# Editing a minibinder against a bacterial DUF721 domain-containing protein

The target is a DUF721 domain-containing protein from bacteria.

Target sequence: MEPIAEIIRRVLSRKGLEKGIKEAEVLGKWPQIAGTVLANHAEAVAIEKGILFLRVMDSAWRNELSLLSEELIKKINDDFGEKRVNRIHLI

Starting minibinder: SKREVYFALYKALKFAEKINKVLEKNPDNEELIELAEAFIKFVLEFIDFVEKNKDNEEELKKAVKEFRKKLKKYQEEFKRIEKKLKQ

Predicted structure:
């Protein structure tokens, strides 16, 4: 019996839904990738054209996240093994 | 909305991966096989519905709500089967 997850993935690919699922994966894994401390202060709200939109809870964390942007992008893309995010936008 | 559909499908994929892992270790468990077969049918029917109703936002919201509800029921049944396997 073929693994049911692979059957679902193949159907999603044929129907052109893969892009939306890939975006949902980034948003869903944000707390795991970022860690609980950072995730409590920054919410991943959307990804569009490789731009990850983070809603930041306070001004101190905005400055910290701005300084960490390139490191975070690398961490995200390394976790997926491919380029999913090319820029972070803070809101 | 479209974002809600994508997130529901992401969660369904993650659950399908969990089912696959347990099924690999228990390939002859009838309850688990029946769950897996029912779940794949359920997900494929949802994908088909979404495609046919992509321009009807109200129908999609309704379908996502029902999909989440049934997904939780599948997850509860899976936990019940897992408990049996650990005893």
């Amino acid at each position: 019996m073929e693994p049911i997850a692979e059957i679902i993935r193949r159907v999603l690919s044929r129907k052109g839904l893969e892009k939306g699922i890939k975006e949902a994966e980034v948003l869903g894994k944000w707390p795991q990738i970022a860690g609980t401390v950072l995730a409590n202060h920054a919410e991943a709200v959307a990804i569009e054209k490789g731009i990850l939109f983070l809603r930041v809870m306070d001004s101190a964390w905005r400055n910290e996240l701005s300084l960490l942007s390139e490191e975070l992008i690398k961490k995200i893309n390394d976790d997926f093994g491919e380029k999913r995010v090319n820029r972070i936008h803070l809101i | 909305s479209k974002r809600e559909v994508y997130f529901a499908l992401y969660k369904a994929l993650k659950f399908a991966e969990k089912i696959n892992k347990v099924l690999e270790k228990n390939p002859d468990n009838e309850e688990l096989i029946e769950l897996a077969e029912a779940f794949i049918k359920f997900v494929l029917e949802f994908i088909d519905f979404v495609e046919k109703n992509k321009d009807n936002e109200e129908e999609l919201k309704k379908a996502v709500k029902e999909f989440r509800k049934k997904l939780k029921k599948y997850q509860e049944e899976f936990k019940r089967i897992e408990k049996k396997l650990k005893q």

All structures and binding outcomes here were computed, and none was measured in an experiment.

## Step 1: Y6W

With Y6W, the design was predicted to bind worse than its parent, the best design so far (here the starting one). Tyr6, in the binder's first helix, had rested against the target's Leu17, Gly20 and Ile21. Tryptophan kept Gly20 and Ile21 but lost Leu17, suggesting that the larger ring fitted this patch less well.

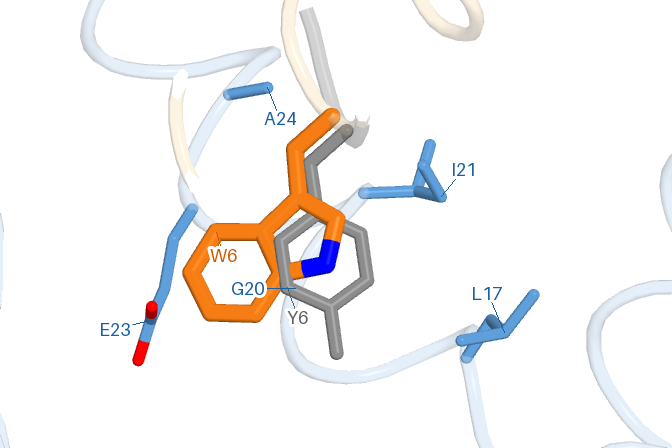
Y6W beside the target's Leu17, Gly20 and Ile21, with the old side chain in gray, the new one in orange and target residues in blue. Each close-up shows one of several predicted models, with close polar atoms joined by dashes; only those that persist from model to model count as bonds in the text.

## Step 2: I47H

The I47H variant was less likely to bind, by the model. Ile47, in the binder's second helix, had met the target's Val11, Leu12 and Lys15; histidine traded Val11 for Leu17. The binder's first helix also lost packing against the target's Ile4, Ala5 and Ile21. A polar ring may be a poor match for this largely nonpolar surface.

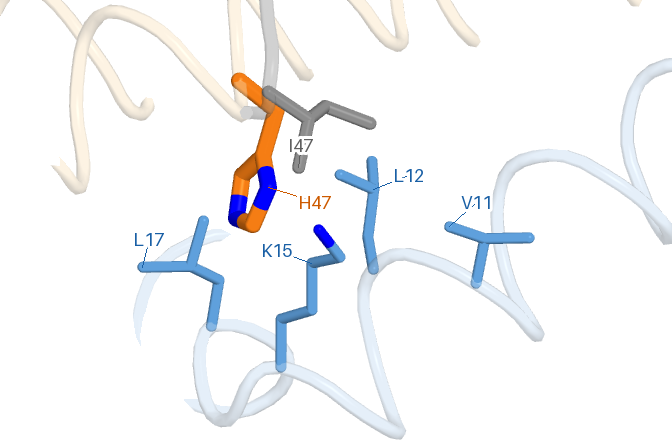
I47H with the target's Val11, Leu12, Lys15 and Leu17.

## Step 3: Y10M and I47F

Together, Y10M and I47F gave a design predicted to bind worse. The binder's Tyr10 had covered the target's Ala24, Glu25 and Gly28, while its Ile47 lay against Val11, Leu12 and Lys15. The variant had no reliable modelled pose, so its contacts could not be read, and neither replacement could be singled out.

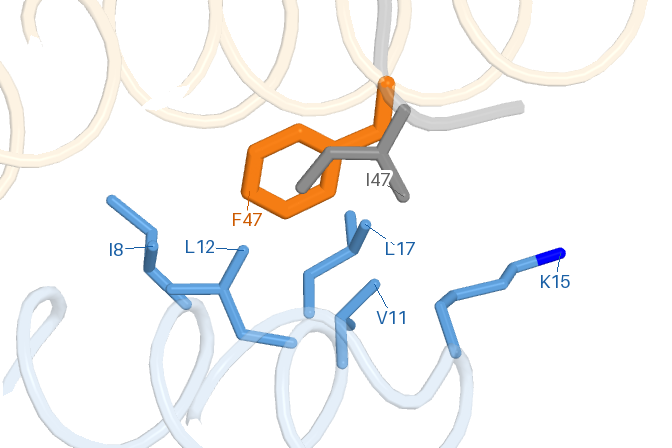
I47F with the target's Ile8, Val11, Leu12, Lys15 and Leu17.

## Step 4: A16Y

A16Y made the design far less likely to bind, by the model. The binder's Ala16, in the first helix, had tucked its methyl group against the target's Ile4 and Ala5. With tyrosine there, no convincing complex emerged. The ring probably needed more room than the site offered.

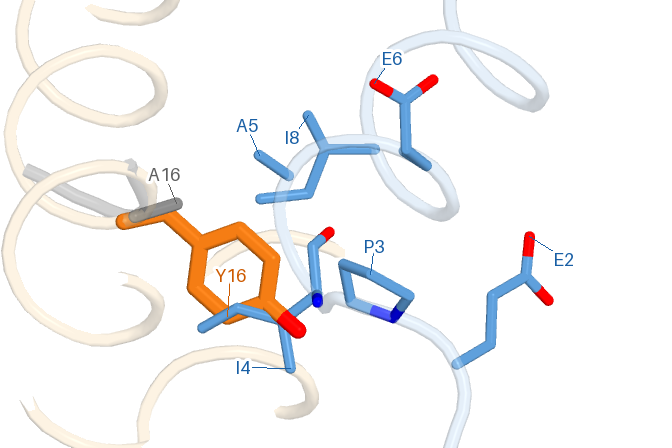
A16Y, laid onto the parent's pose, with the target's Pro3, Ile4, Ala5 and Ile8.

## Step 5: A16F

The design carrying A16F was predicted to bind far worse than the parent. Again, alanine's snug fit against the target's Ile4 and Ala5 gave way to an uncertain pose. Phenylalanine lacks tyrosine's hydroxyl, so bulk seemed the likelier problem in both variants.

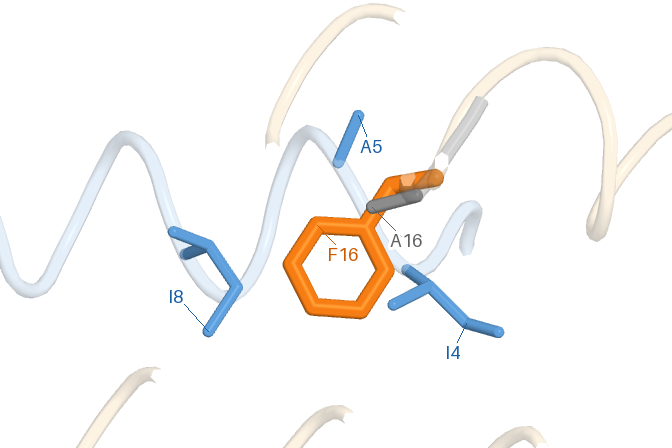
A16F with the target's Ile4, Ala5 and Ile8.

## Step 6: E51Q

E51Q left the design about as likely to bind, by the model. Glu51, in the binder's second helix, had formed a salt bridge with the target's Lys15. Glutamine instead hydrogen-bonded to that lysine's backbone and packed against Lys15 and Leu17, while the binder's Ile47 lost touch with Lys15. These gains and losses may have balanced, and the parent kept its glutamate.

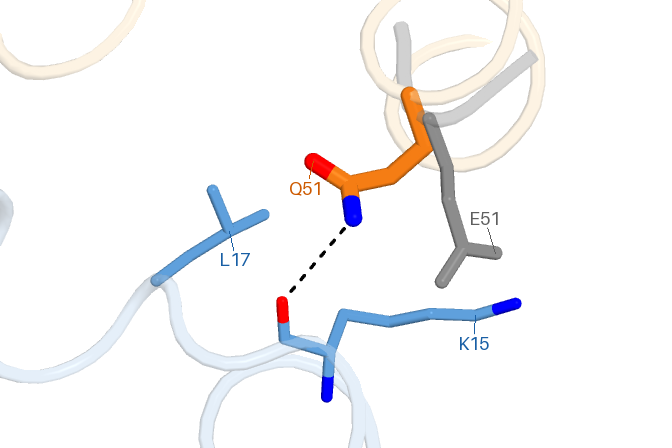
E51Q with the target's Lys15 and Leu17.

## Step 7: A16K and L44Q

Combining A16K with L44Q produced a design predicted to bind far worse. The binder's Ala16 had touched the target's Ile4 and Ala5, and its Leu44 had touched Val11; the variant could not be placed with confidence. Both replacements put polar groups at nonpolar contacts. The result fitted a shortage of space at position 16, though the glutamine may have contributed.

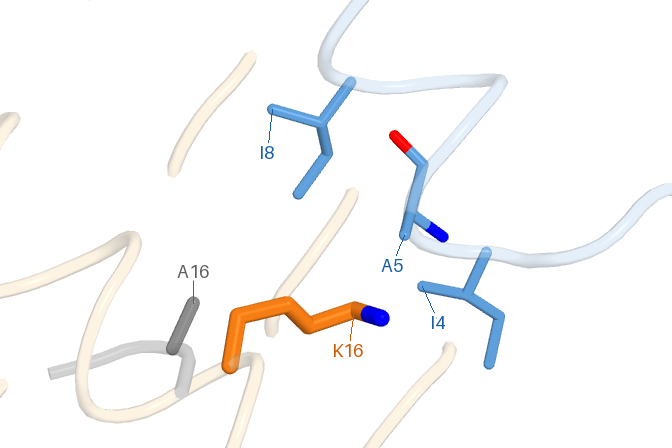
A16K with the target's Ile4, Ala5 and Ile8.

## Step 8: N20D

With N20D, the design was predicted to bind better, and it became the new parent. Asn20, in the binder's first helix, had touched the target's Pro3 and hydrogen-bonded to the backbone of Ile4. Aspartate kept both, adding packing against Ile4 and a hydrogen bond to the backbone of Ala5, although the binder's Ile47 slipped away from the target's Lys15.

The target's Ile4 and Ala5 begin a helix, where backbone NH groups lack partners within the helix. A negatively charged carboxylate is well suited to capping such an end, which probably explained the gain.

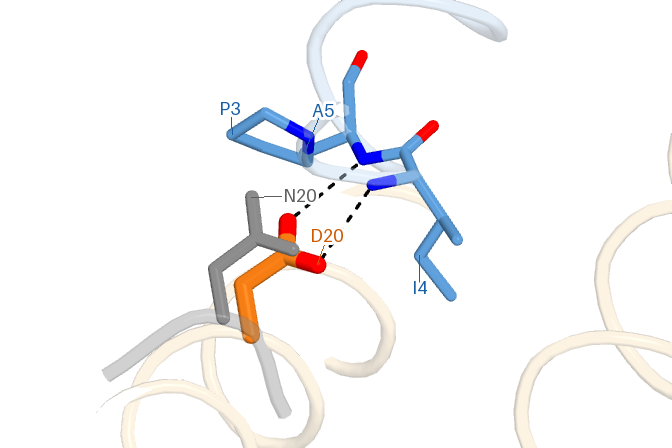
N20D with the target's Pro3, Ile4 and Ala5.

## Step 9: Y6E and L44F

The pair Y6E and L44F was predicted to bind about as well as the parent and was not kept. Glutamate at binder position 6 held the target's Gly20 and Ile21 but gave up Leu17. The binder's Phe44 reached beyond the target's Val11 to Ile7 and Ile8. Nearby, the binder's Ile40 lost the target's Ile7, and its Ile47 swapped Val11 for Lys15. One replacement may have offset the other, but neither was tested alone.

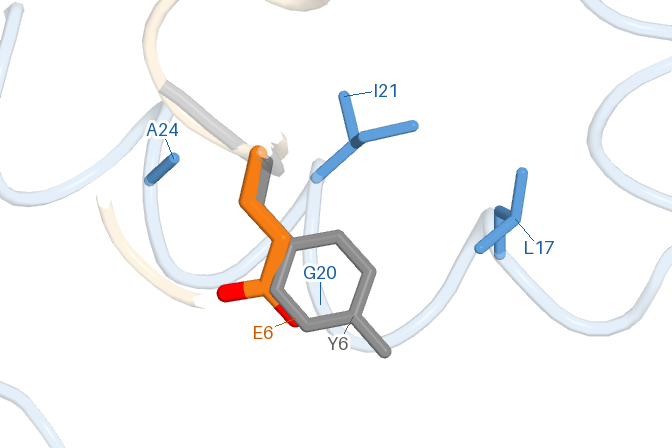
Y6E with the target's Leu17, Gly20, Ile21 and Ala24.

## Step 10: Y6F and L13I

Y6F and L13I together made the design more likely to bind, by the model, and both were carried forward. The binder's Phe6 preserved tyrosine's contacts with the target's Leu17, Gly20 and Ile21. Its Ile13, further along the same helix, kept the target's Ile8 and Arg9 but let go of Ala5. The binder's Ala36 also gained the target's Met1, and its Ile47 regained Lys15. Shedding a hydroxyl or reshaping a branched side chain could have improved the fit, but the credit could not be divided.

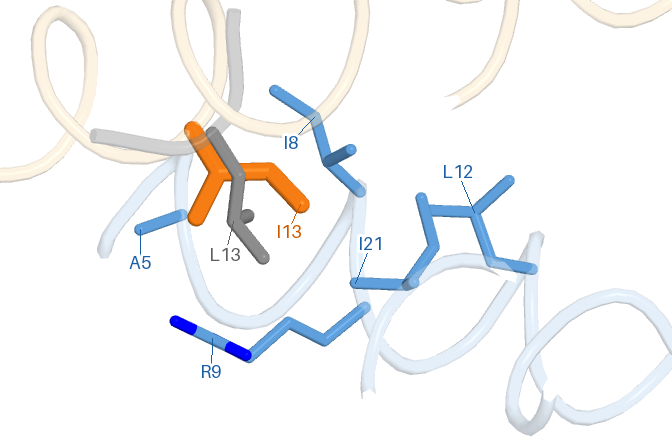
L13I with the target's Ala5, Ile8, Arg9, Leu12 and Ile21.

## Step 11: L23I

After L23I, the design was predicted to bind much as before, so the parent stayed. Leucine and isoleucine at this spot in the binder's first helix both only grazed the target's Met1, presumably leaving little to gain or lose.

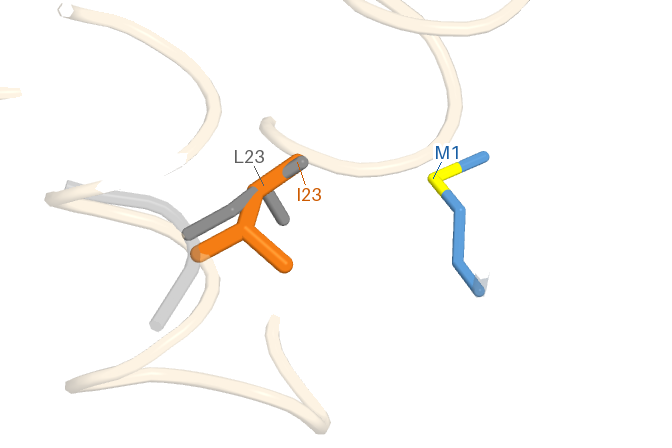
L23I with the target's Met1.

## Step 12: D20P

The D20P variant was far less likely to bind, by the model. The binder's Asp20 had packed against the target's Pro3 and Ile4 and bonded to the backbone of Ile4 and Ala5; proline touched only Met1. The binder's Ala36 lost the target's Met1 and Ile4, and a new salt bridge from its Asp48 to the target's Lys15 did not compensate. Proline's side chain cannot cap a helix, and it may also have distorted the binder's own.

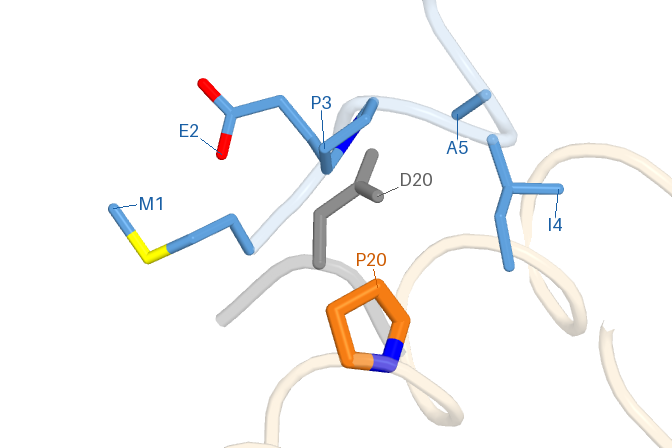
D20P with the target's Met1, Pro3, Ile4 and Ala5.

## Step 13: A36Q

By the model, A36Q made the design neither more nor less likely to bind, and it was set aside. Like alanine, glutamine at this site in the binder's second helix met the target's Met1 and Ile4, though the binder's Ile19 lost Ile4. The site apparently had room for a longer side chain without rewarding it.

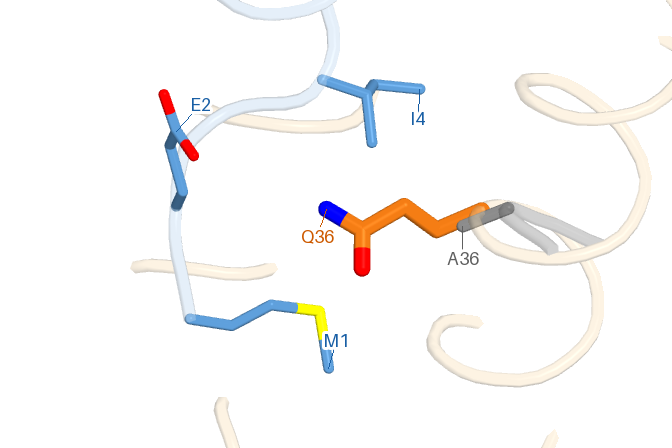
A36Q with the target's Met1, Glu2 and Ile4.

## Step 14: F7M

F7M yielded a design predicted to bind better, which took over as the parent. Phe7, in the binder's first helix, had touched the target's Gly28, whereas methionine lay against Ala24 and Leu27. The binder's Arg3 also picked up the target's Leu27, and its Ile13 reached Ile21. A flexible nonpolar chain may have followed this surface more closely than a rigid ring.

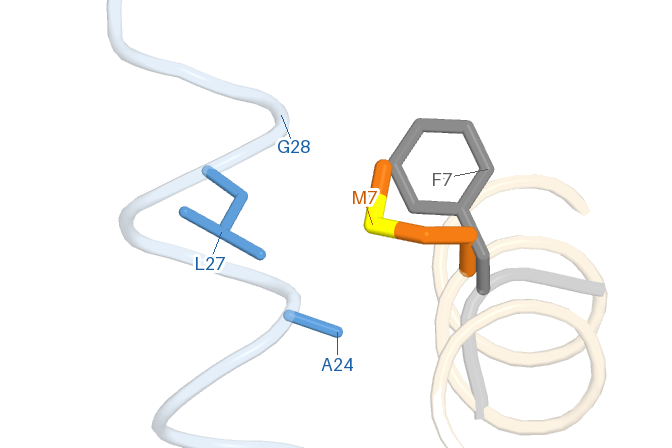
F7M with the target's Ala24, Leu27 and Gly28.

## Step 15: L85V

With L85V, the design was predicted to bind about equally well, and leucine was retained. Position 85 lay in the binder's third helix, where neither side chain made lasting contact with the target.

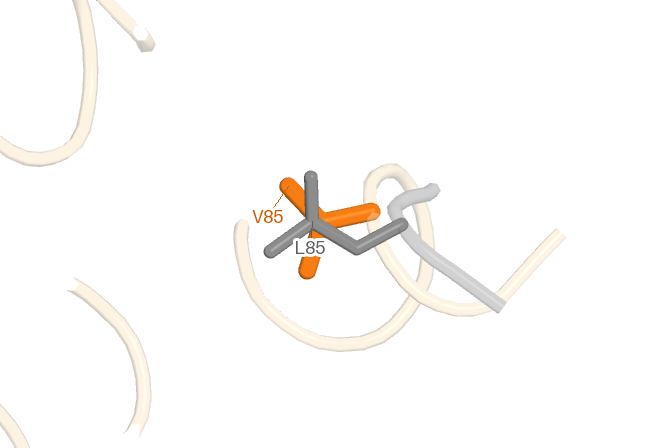
L85V, with no target residue close enough to be drawn.

## Step 16: F6N

Introducing F6N left the design less likely to bind, by the model. Asparagine kept the target's Gly20 and Ile21 but lacked phenylalanine's contact with Leu17. The binder's Arg3 also lost the target's Leu27, and its Ile13 lost Ile21. Tryptophan and glutamate had missed Leu17 too. That contact therefore seemed useful, although the glutamate variant, accompanied by L44F, had held level without it.

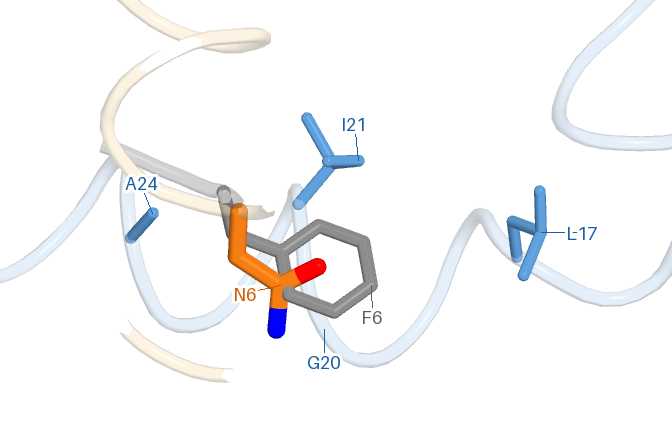
F6N with the target's Leu17, Gly20, Ile21 and Ala24.

## Step 17: D20A and I40A

The design with D20A and I40A was predicted to bind worse. The binder's Ala20 lost aspartate's backbone hydrogen bonds and only brushed the target's Pro3. In the second helix, Ala40 kept the target's Ile4 but lost Ile7 and Ile8, while the binder's Leu44 picked up Ile8. The missing cap, the thinner packing or both could have been responsible.

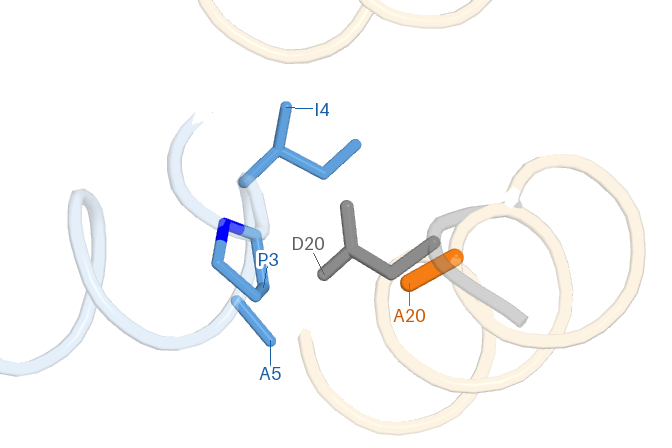
D20A with the target's Pro3, Ile4 and Ala5.

## Step 18: D20I

For D20I, the model made the design far less likely to bind. Isoleucine still packed against the target's Pro3 and Ile4 but could not supply aspartate's hydrogen bonds. The binder's Ile19 and Ala36 both lost the target's Ile4, despite new contacts from the binder's Glu17 to Ala5 and its Asp48 to Lys15. Packing alone apparently could not replace the cap. Since the alanine variant had suffered less, branched bulk may have added to the cost.

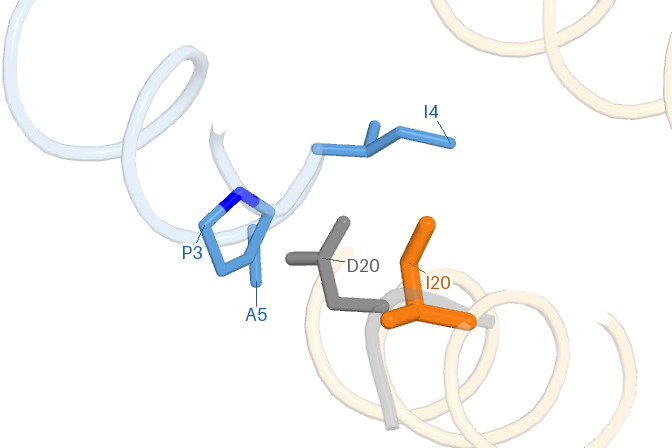
D20I with the target's Pro3, Ile4 and Ala5.

## The resulting design

The best design came from step 14 and carried Y6F, F7M, L13I and N20D. It was predicted to bind far better than the starting minibinder, with a confidently modelled interface.

Final sequence: SKREVFMALYKAIKFAEKIDKVLEKNPDNEELIELAEAFIKFVLEFIDFVEKNKDNEEELKKAVKEFRKKLKKYQEEFKRIEKKLKQ

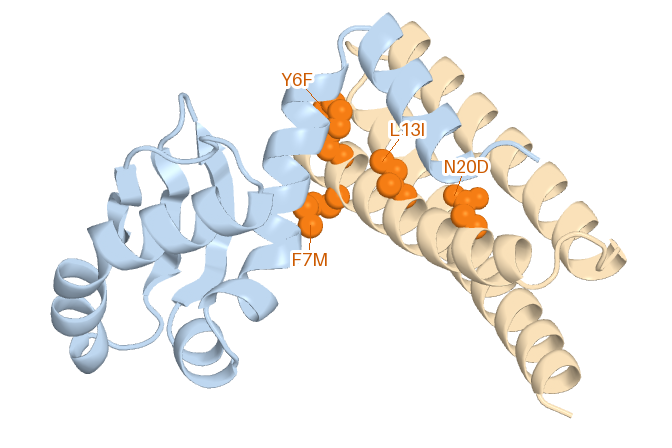
The whole final complex, with the target in pale blue, the binder in pale orange and side chains that differ from the start as orange spheres.

## What this target wants from a binder

The predictions favored a short hydrogen-bond acceptor at binder position 20, ideally aspartate, facing the backbone of the target's Ile4 and Ala5. Beside it, they favored a small residue at position 16, where alanine fitted against the same target residues.

Much of the remaining modelled interface was nonpolar. The binder's Phe6 covered the target's Leu17, Gly20 and Ile21, and its flexible Met7 met Ala24 and Leu27. Its Ile13 lay against Ile8, Arg9 and Ile21, although Ile13 and Phe6 were only introduced together. From the second helix, the binder's Ile40, Val43, Leu44 and Ile47 lined the target's Ile4, Ile7, Ile8, Val11 and Leu12.

Other contacts persisted without being tested alone: the binder's Tyr10 against the target's Glu25 and Gly28, its Arg3 bonded to the backbone of Val45, and its Glu17 paired with Arg9. The salt bridge from the binder's Glu51 to the target's Lys15 appeared replaceable, and binder positions 23, 36 and 85 tolerated the replacements tried.

On the binder, the predictions argued against bulky side chains at position 16, proline or isoleucine at 20, tryptophan or asparagine at 6, and histidine at 47. Overall, they favored closely fitted nonpolar side chains along the target's helices, with a carboxylate capping the start of the first.